# Fitting an antibody to a Streptomyces carrier domain

How can an antibody grip a surface where greasy side chains sit among acidic residues and exposed backbone? Covering nonpolar atoms is generally favorable, but polar groups stripped of water need new partners. This is the problem posed by a carrier domain-containing protein from Streptomyces sp. CB02959.

Target sequence: MNSVEDLCGVIGGKITWGRGEDPQQLTADTPLLEMGLLDSLAIMEIISALANEHDVELPDTEVVAANFRTPKALWAVIEGLSAGARK

Starting antibody Fv: VH: QVQLVQSGGEVKKPGASVKVSCKASGYTFSLHALSWVRQAPGQGLEWMGWIDAFFGKANYEQKFQGRVTMTTDTSTGTAYMELRSLTSDDTAVYYCARLLPNFSLKDVNNAMDVWGQGTTVTVSS VL: DIQLTQSPDSLAVSLGERATINCKSSQSLFSSNSKKNYLAWYQQKPGQPPKLLIYWASTRASGVPDRFSGSGSGTDFTLTISSLQAEDVAVYYCQQSLSSPVTFGGGTKVDIK

Predicted complex (target, then binder):
């Protein structure tokens, strides 16, 4: 996992688009919660994909709304984990 | 093993406060909201409110508004319910209960799939 | 507030026979948005917390035996135990979660006749 764009790909594959919405490519600033794109199942699948496919272990304490509002917000958490591991 | 373990029973005098803890384990704490439900001796179930650690929001039943505070500590996976200004009418078993997760953005499901063992609070003079 | 009225208050049923419990809501529990009825059923034995049996009116919770079924829509709901077992002696509660505050029915005590 090397960029917020990589993360957008992971998130985009797990969200369920509502009736009347066309699937769109996500950006770092896509307001995931405000647009209603995430539910508990989508979040669990994102966490699983990060752990199993990308070697990113998101701590349970980071599974909060502030970190899932946009791909950029979640990416900041992921970067913090990598920086911590290298120290 | 999804589990909710509550703090031990308490005896209180009228006018005091009680704070009950509910330690969650076996699941991602913030992905399930928690309700608090009480049951007076020989009576039915009474909903007190719920708290959602994911959004950091609580919603209280009007009867308890102003007397109850519900909080969470996500670092320990623990929920708390504090009830103030106790009277004998508050004598009950207090339960924490986990809500089922939402599987749809338009699905507000508040069924309670896992319950704590209950905490007996006795208010007597 | 949405009121739930359960009937009967108590019920005695012979082992292996059908037990039927009704729950009537003061308002429809159907959401046109989700197409679900927000009605759940719980079993509570003495000294134990409630146990979820049914949610969304008819969906059986994990690990709940097939003899428990829920039915109904809108304002009228039924819990059926198709063949009563000794371990089914309990108080049963319905609960709505369509709107705040969450409310429960008054309970129905089921005993062996």
């Amino acid at each position: 996992m090397n960029s917020v764009e990589d993360l957008c790909g992971v998130i985009g594959g797990k969200i369920t688009w509502g009736r009347g919405e066309d699937p769109q490519q996500l950006t770092a600033d896509t307001p995931l919660l405000e647009m209603g794109l995430l539910d508990s199942l989508a979040i669990m699948e994102i966490i699983s994909a990060l752990a199993n496919e990308h070697d990113v272990e998101l701590p349970d304490t980071e599974v909060v709304a502030a970190n899932f509002r946009t791909p950029k917000a979640l990416w900041a958490v992921i970067e913090g984990l990598s920086a911590g591991a290298r120290k | 093993q999804v589990q909710l373990v509550q703090s031990g029973g308490e005896v209180k005098k009228p006018g005091a406060s009680v704070k009950v803890s509910c330690k969650a384990s076996g699941y991602t704490f913030s992905l399930h909201a928690l309700s608090w439900v009480r049951q007076a001796p020989g009576q039915g179930l009474e909903w007190m409110g719920w708290i959602d650690a994911f959004f950091g929001k609580a919603n209280y039943e009007q009867k308890f508004q102003g007397r109850v505070t519900m909080t969470t500590d996500t670092s320990t996976g623990t929920a708390y319910m504090e009830l103030r200004s106790l009277t004998s009418d508050d004598t009950a078993v207090y339960y924490c209960a986990r809500l089922l997760p939402n599987f749809s953005l338009k699905d507000v499901n508040n069924a309670m799939d896992v319950w704590g063992q209950g905490t007996t609070v006795t208010v007597s003079s | 507030d949405i009121q739930l009225t359960q009937s009967p208050d108590s019920l005695a049923v012979s082992l292996g026979e059908r037990a039927t419990i009704n729950c009537k809501s003061s308002q429809s529990l159907f959401s046109s948005n989700s197409k679900k009825n927000y009605l759940a059923w719980y079993q509570q034995k003495p000294g134990q917390p409630p146990k979820l049996l049914i949610y969304w009116a008819s969906t059986r919770a994990s690990g709940v035996p097939d003899r428990f079924s829920g039915s109904g829509s809108g304002t009228d709901f039924t819990l059926t135990i198709s063949s009563l077992q000794a371990e089914d002696v309990a108080v049963y509660y319905c609960q709505q979660s369509l709107s705040s505050p969450v409310t429960f029915g008054g309970g129905t005590k089921v005993d062996i006749k």

HC and LC denote the binder's heavy and light chains, and numbering is sequential along each chain. All structures are models, and all outcomes are computed from them rather than measured.

The starting design, our first running best, meets the target through its three HC binding loops, CDR-H1, CDR-H2 and CDR-H3. Mutations carry forward only when a trial improves on the running best.

## Trial 1

Problem: Is the HC S30->L version predicted to be a better binder than the running best?

Solution: No, it is predicted to be far poorer. HC S30, in CDR-H1, hydrogen-bonds to the backbone of target V63. Leucine's side chain cannot, which may explain why the variant has no reliable placement.

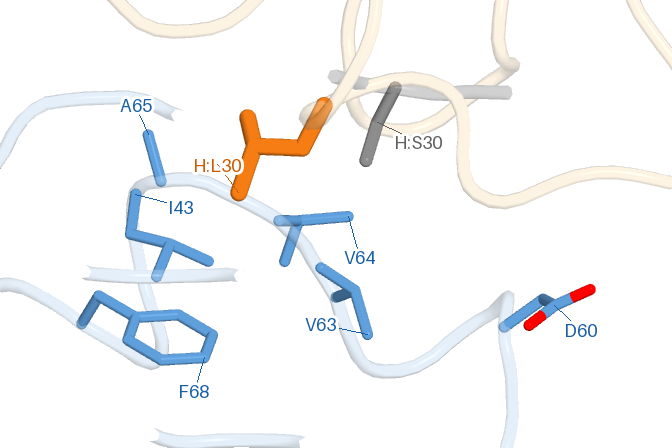
HC S30->L, with the old side chain gray, the new one orange, and target residues including D60, V63 and V64 blue. These views use one predicted model apiece and draw its polar contacts as dashes; some don't hold up in repeat predictions, and the text doesn't count them.

## Trial 2

Problem: With HC T28->I and H32->Q, is predicted binding stronger or weaker?

Solution: Stronger in the model, and both CDR-H1 mutations carry forward. HC T28 rests against target V63, while isoleucine also reaches target D60. HC residue 32 has no steady contact in either form. The larger nonpolar side chain plausibly helps, but neither mutation is tested alone.

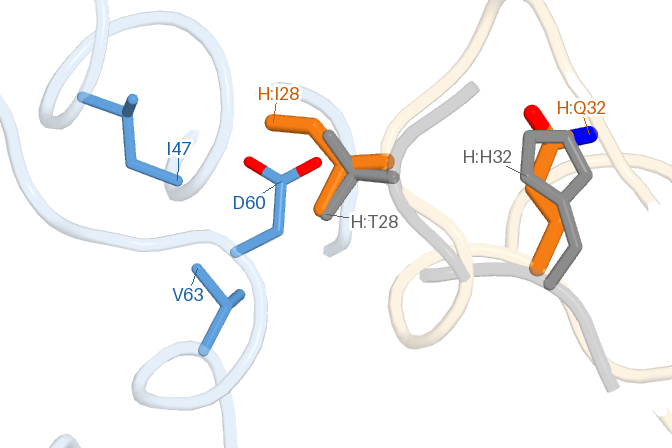
HC T28->I and H32->Q with target I47, D60 and V63.

## Trial 3

Problem: Could HC P101->E with F103->G weaken the modeled interaction?

Solution: Unlikely; it is expected to stay similar, so neither is kept. In CDR-H3, HC E101 turns a faint contact with target S40 into a hydrogen bond, while HC G103 loses a brush with target D39. HC I28 also gains target M44, and HC L105 gains target I43, without evident net benefit.

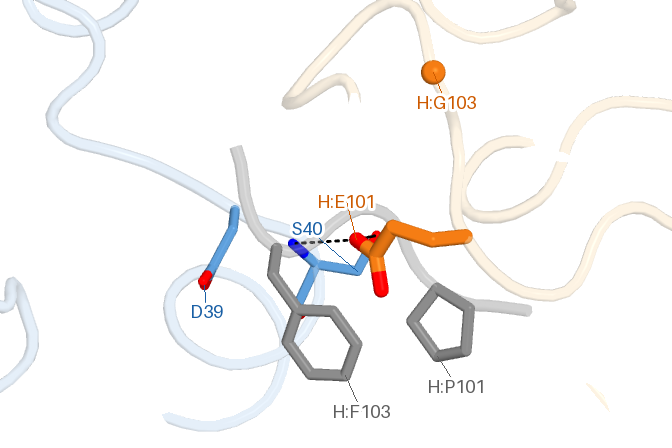
HC P101->E and F103->G with target D39 and S40.

## Trial 4

Problem: Do HC I28->V, S30->Y and L105->R push predicted affinity up or down?

Solution: Sharply down, by this prediction. Beforehand, HC I28 lies against target D60 and V63, HC S30 bonds to that valine's backbone, and HC L105 grazes target L33 and L38. The variant cannot be placed with confidence, and no single mutation can be blamed.

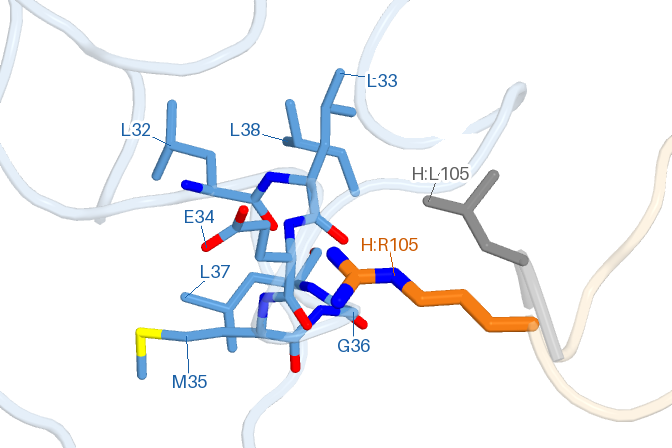
HC L105->R laid onto the earlier design's pose, with target L33, E34 and L38.

## Trial 5

Problem: Is HC P101->E alone expected to bind better or worse than the running best?

Solution: Neither; predicted binding is about the same, and proline stays. Its light touch on target S40 disappears, while HC F103 settles against that serine. Glutamate finds no steady partner this time, suggesting that its earlier hydrogen bond matters little.

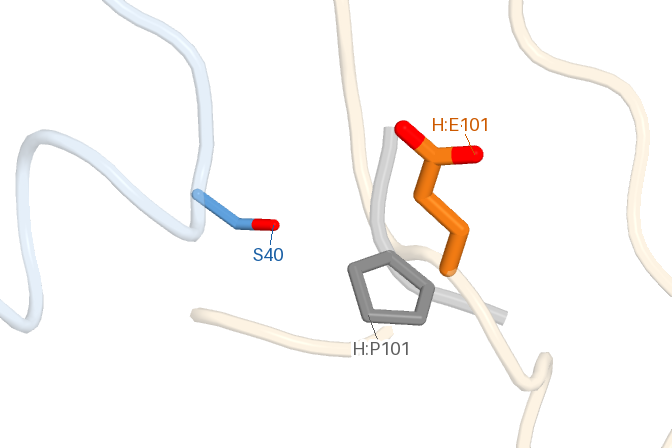
HC P101->E with target S40.

## Trial 6

Problem: Do HC F54->I, F103->N and L105->M make a better predicted binder?

Solution: No, a much poorer one in the model. HC F54, in CDR-H2, nestles among target L33, I43, V63, V64, A65 and F68, whereas HC F103 and L105 only skim the surface. The variant has no dependable pose. Losing the aromatic ring is a plausible cause, though it is not isolated.

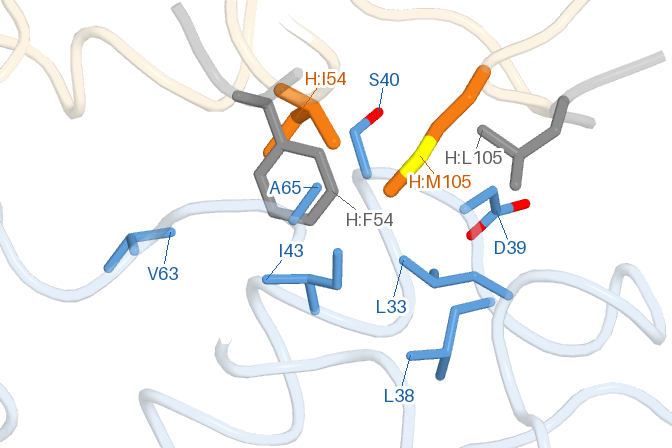
HC F54->I and L105->M with target L33, L38, I43, V63 and A65.

## Trial 7

Problem: Which word fits modeled binding after HC F54->S, F55->W and S104->N: stronger or weaker?

Solution: Weaker, by a large predicted margin. Originally HC F54 fills its hydrophobic patch, HC F55 leans on target A65, and HC S104 grazes target D39. No trustworthy arrangement emerges afterward. Small, polar serine probably covers the patch poorly, although the other mutations may contribute.

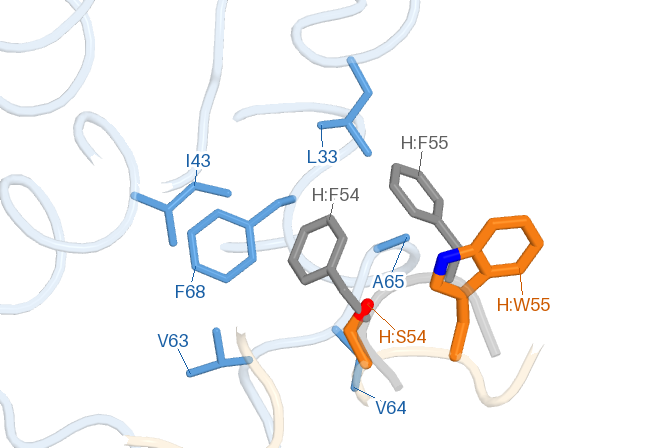
HC F54->S and F55->W laid onto the earlier design's pose, with target L33, I43, A65 and F68.

## Trial 8

Problem: Could HC D52->N weaken the predicted interaction?

Solution: Unlikely; computed binding stays similar, and aspartate is retained. Neither residue at this CDR-H2 position steadily touches the target, which may be why removing the charge matters little.

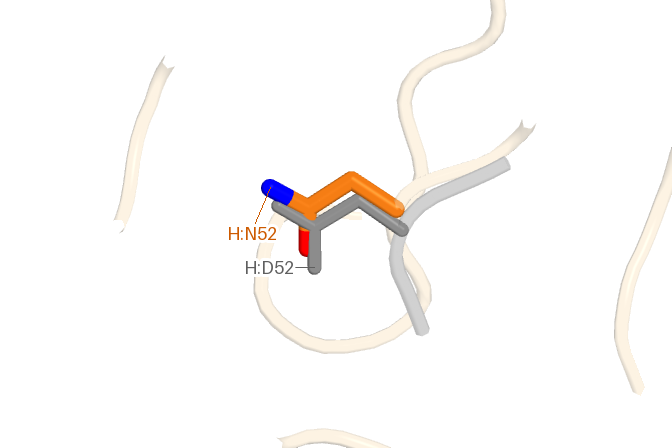
HC D52->N, with no target residue near enough to draw.

## Trial 9

Problem: Which way do HC S30->T and F54->M move computed affinity?

Solution: Far down, the model predicts. HC T30 keeps the hydrogen bond to target V63 and adds packing there. HC M54 still meets target I43, V64 and A65, but loses L33, V63, F68 and the backbone hydrogen bond with A65. Although HC F55 picks up target L33, flexible methionine seems a poor substitute for a broad ring. Threonine's share remains unknown.

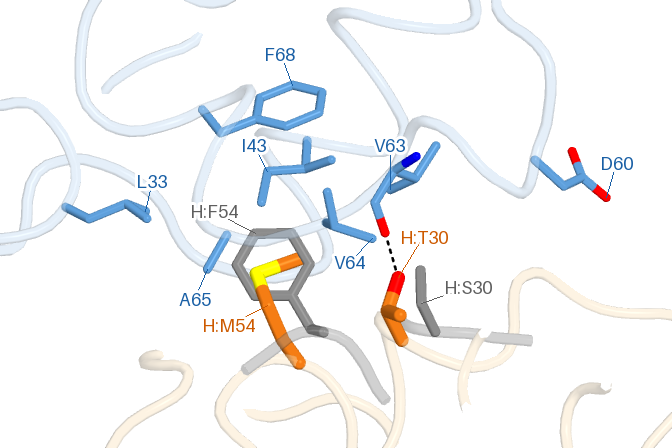
HC S30->T and F54->M with target L33, I43, V63, A65 and F68.

## Trial 10

Problem: Would the HC S104->E variant be predicted to bind better or worse?

Solution: Worse; predicted binding drops steeply. HC S104, in CDR-H3, only brushes target D39, and glutamate makes no lasting contact. Repulsion between the acids is conceivable, but the contacts do not explain so large a loss.

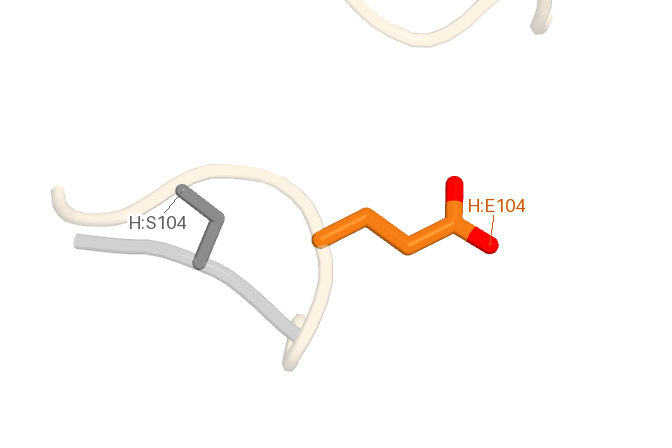
HC S104->E, with the old binder laid onto the new pose and no target residue near enough to draw.

## Trial 11

Problem: Is the version with HC L31->F and P101->L a better binder in the model?

Solution: No, it is predicted to be far poorer. HC L31 fits against target I43, M44 and V63, and its backbone hydrogen-bonds to target S40, which HC P101 scarcely reaches. The variant's placement is uncertain. Phenylalanine may crowd a space suited to leucine, but the two effects cannot be separated.

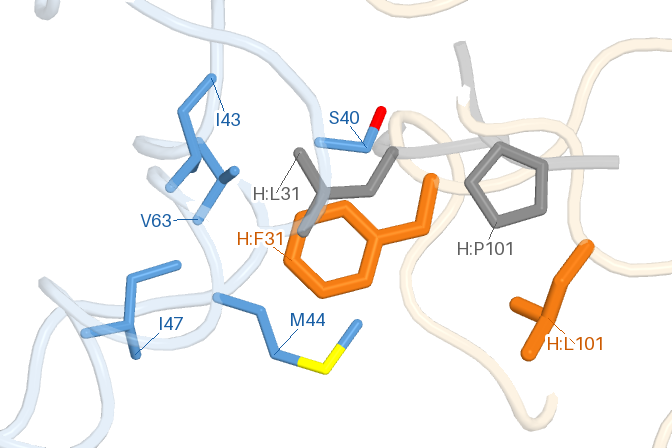
HC L31->F and P101->L with target S40, I43, M44 and V63.

## Trial 12

Problem: Is predicted binding stronger or weaker with HC I28->L?

Solution: Weaker, according to the model. Both isomers lie against target D60 and V63, so the contacts leave the difference unexplained. Isoleucine's branch nearer the backbone may give a closer fit.

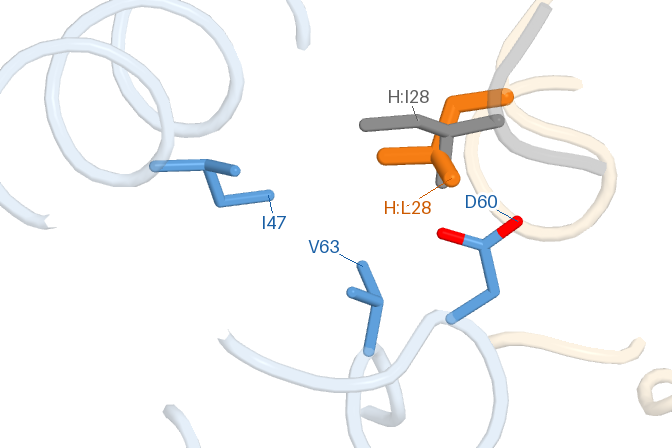
HC I28->L with target I47, D60 and V63.

## Trial 13

Problem: Could HC I28->D and S30->D weaken the computed interaction?

Solution: Yes, they are predicted to weaken it greatly. The old residues supply packing against target D60 and V63 and a hydrogen bond to the latter's backbone; the variant finds no convincing pose. The new carboxylates may repel target D60, and neither can donate a hydrogen bond.

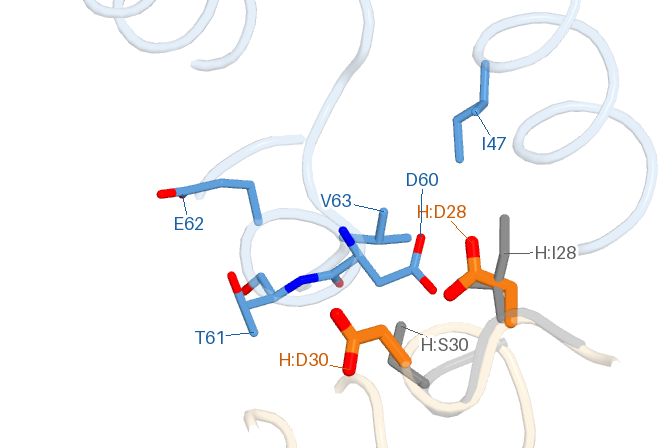
HC I28->D and S30->D laid onto the earlier design's pose, with target D60, E62 and V63.

## Trial 14

Problem: Does HC A33->P push predicted affinity up or down?

Solution: Up in the model, so proline joins the running best. Neither residue steadily touches the target, so contacts do not explain the gain. Proline restricts the backbone and may hold CDR-H1 in a useful shape.

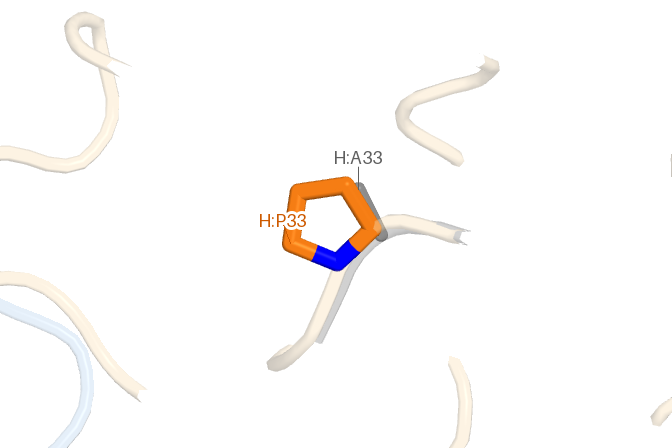
HC A33->P, with no target residue near enough to draw.

## Trial 15

Problem: With HC S30->N, S104->D and L105->I, is binding expected to be better or worse?

Solution: Better; predicted binding improves, and all three are kept. HC N30 preserves the hydrogen bond to target V63 and adds packing. HC I105 retains leucine's contacts with target D39 and S40, adds L38 and I43, and hydrogen-bonds to L38 backbone to backbone.

HC D104 grazes target G36 and L38 as well as D39, so charge alone seems an inadequate explanation for trial 10. Elsewhere, HC T74 meets target T61, HC K106 hydrogen-bonds to the backbone of target L33, and HC I28 loses target D60. No mutation earns the credit alone.

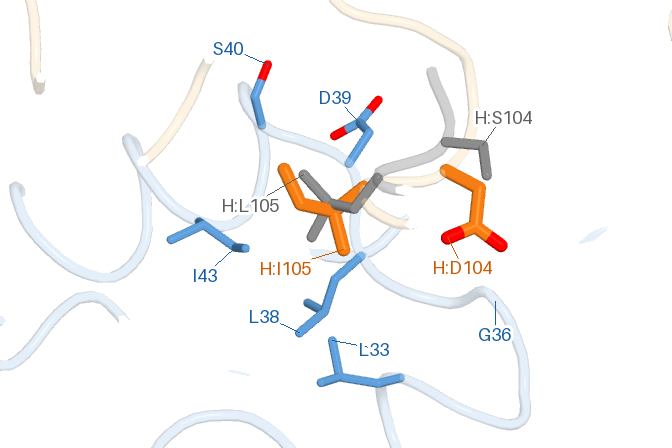
HC S104->D and L105->I with target G36, L38, D39, S40 and I43.

## What does this target want from a binder?

The overall best combines HC T28->I, S30->N, H32->Q, A33->P, S104->D and L105->I with an unchanged LC. Its interface is modeled with confidence, and it is predicted to bind far better than the start.

Final sequence: VH: QVQLVQSGGEVKKPGASVKVSCKASGYIFNLQPLSWVRQAPGQGLEWMGWIDAFFGKANYEQKFQGRVTMTTDTSTGTAYMELRSLTSDDTAVYYCARLLPNFDIKDVNNAMDVWGQGTTVTVSS VL: DIQLTQSPDSLAVSLGERATINCKSSQSLFSSNSKKNYLAWYQQKPGQPPKLLIYWASTRASGVPDRFSGSGSGTDFTLTISSLQAEDVAVYYCQQSLSSPVTFGGGTKVDIK

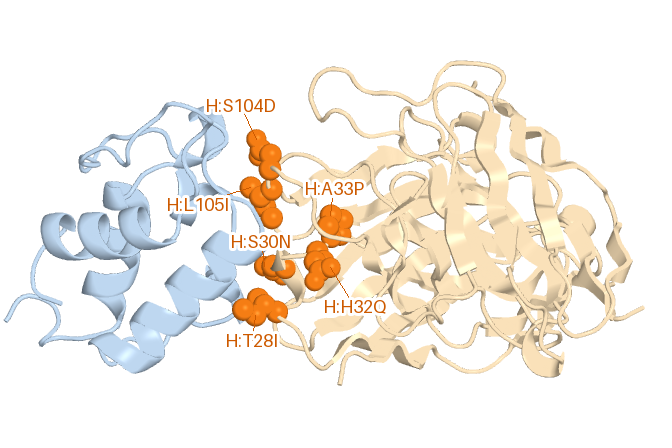
The whole final complex, with the target pale blue, the binder pale orange, and side chains that differ from the start as orange spheres.

The predictions favor a hydrophobic center edged with hydrogen bonds to the target's backbone. Aromatic HC F54 and aliphatic HC L31 cover the patch around target I43 and V63, flanked by HC F55 on target A65. HC position 28 favors isoleucine over leucine, and HC position 30 appears to need a compact hydrogen-bond donor such as serine or asparagine. Branched, nonpolar HC I105 and neighboring K106 engage the stretch from target L33 to I43, while HC P33 helps without steady contact.

The predictions argue against leucine at HC position 30 and glutamate at HC position 104. Less certainly, because these mutations come in groups, they discourage replacing HC F54, enlarging HC L31, or placing acids at HC positions 28 and 30.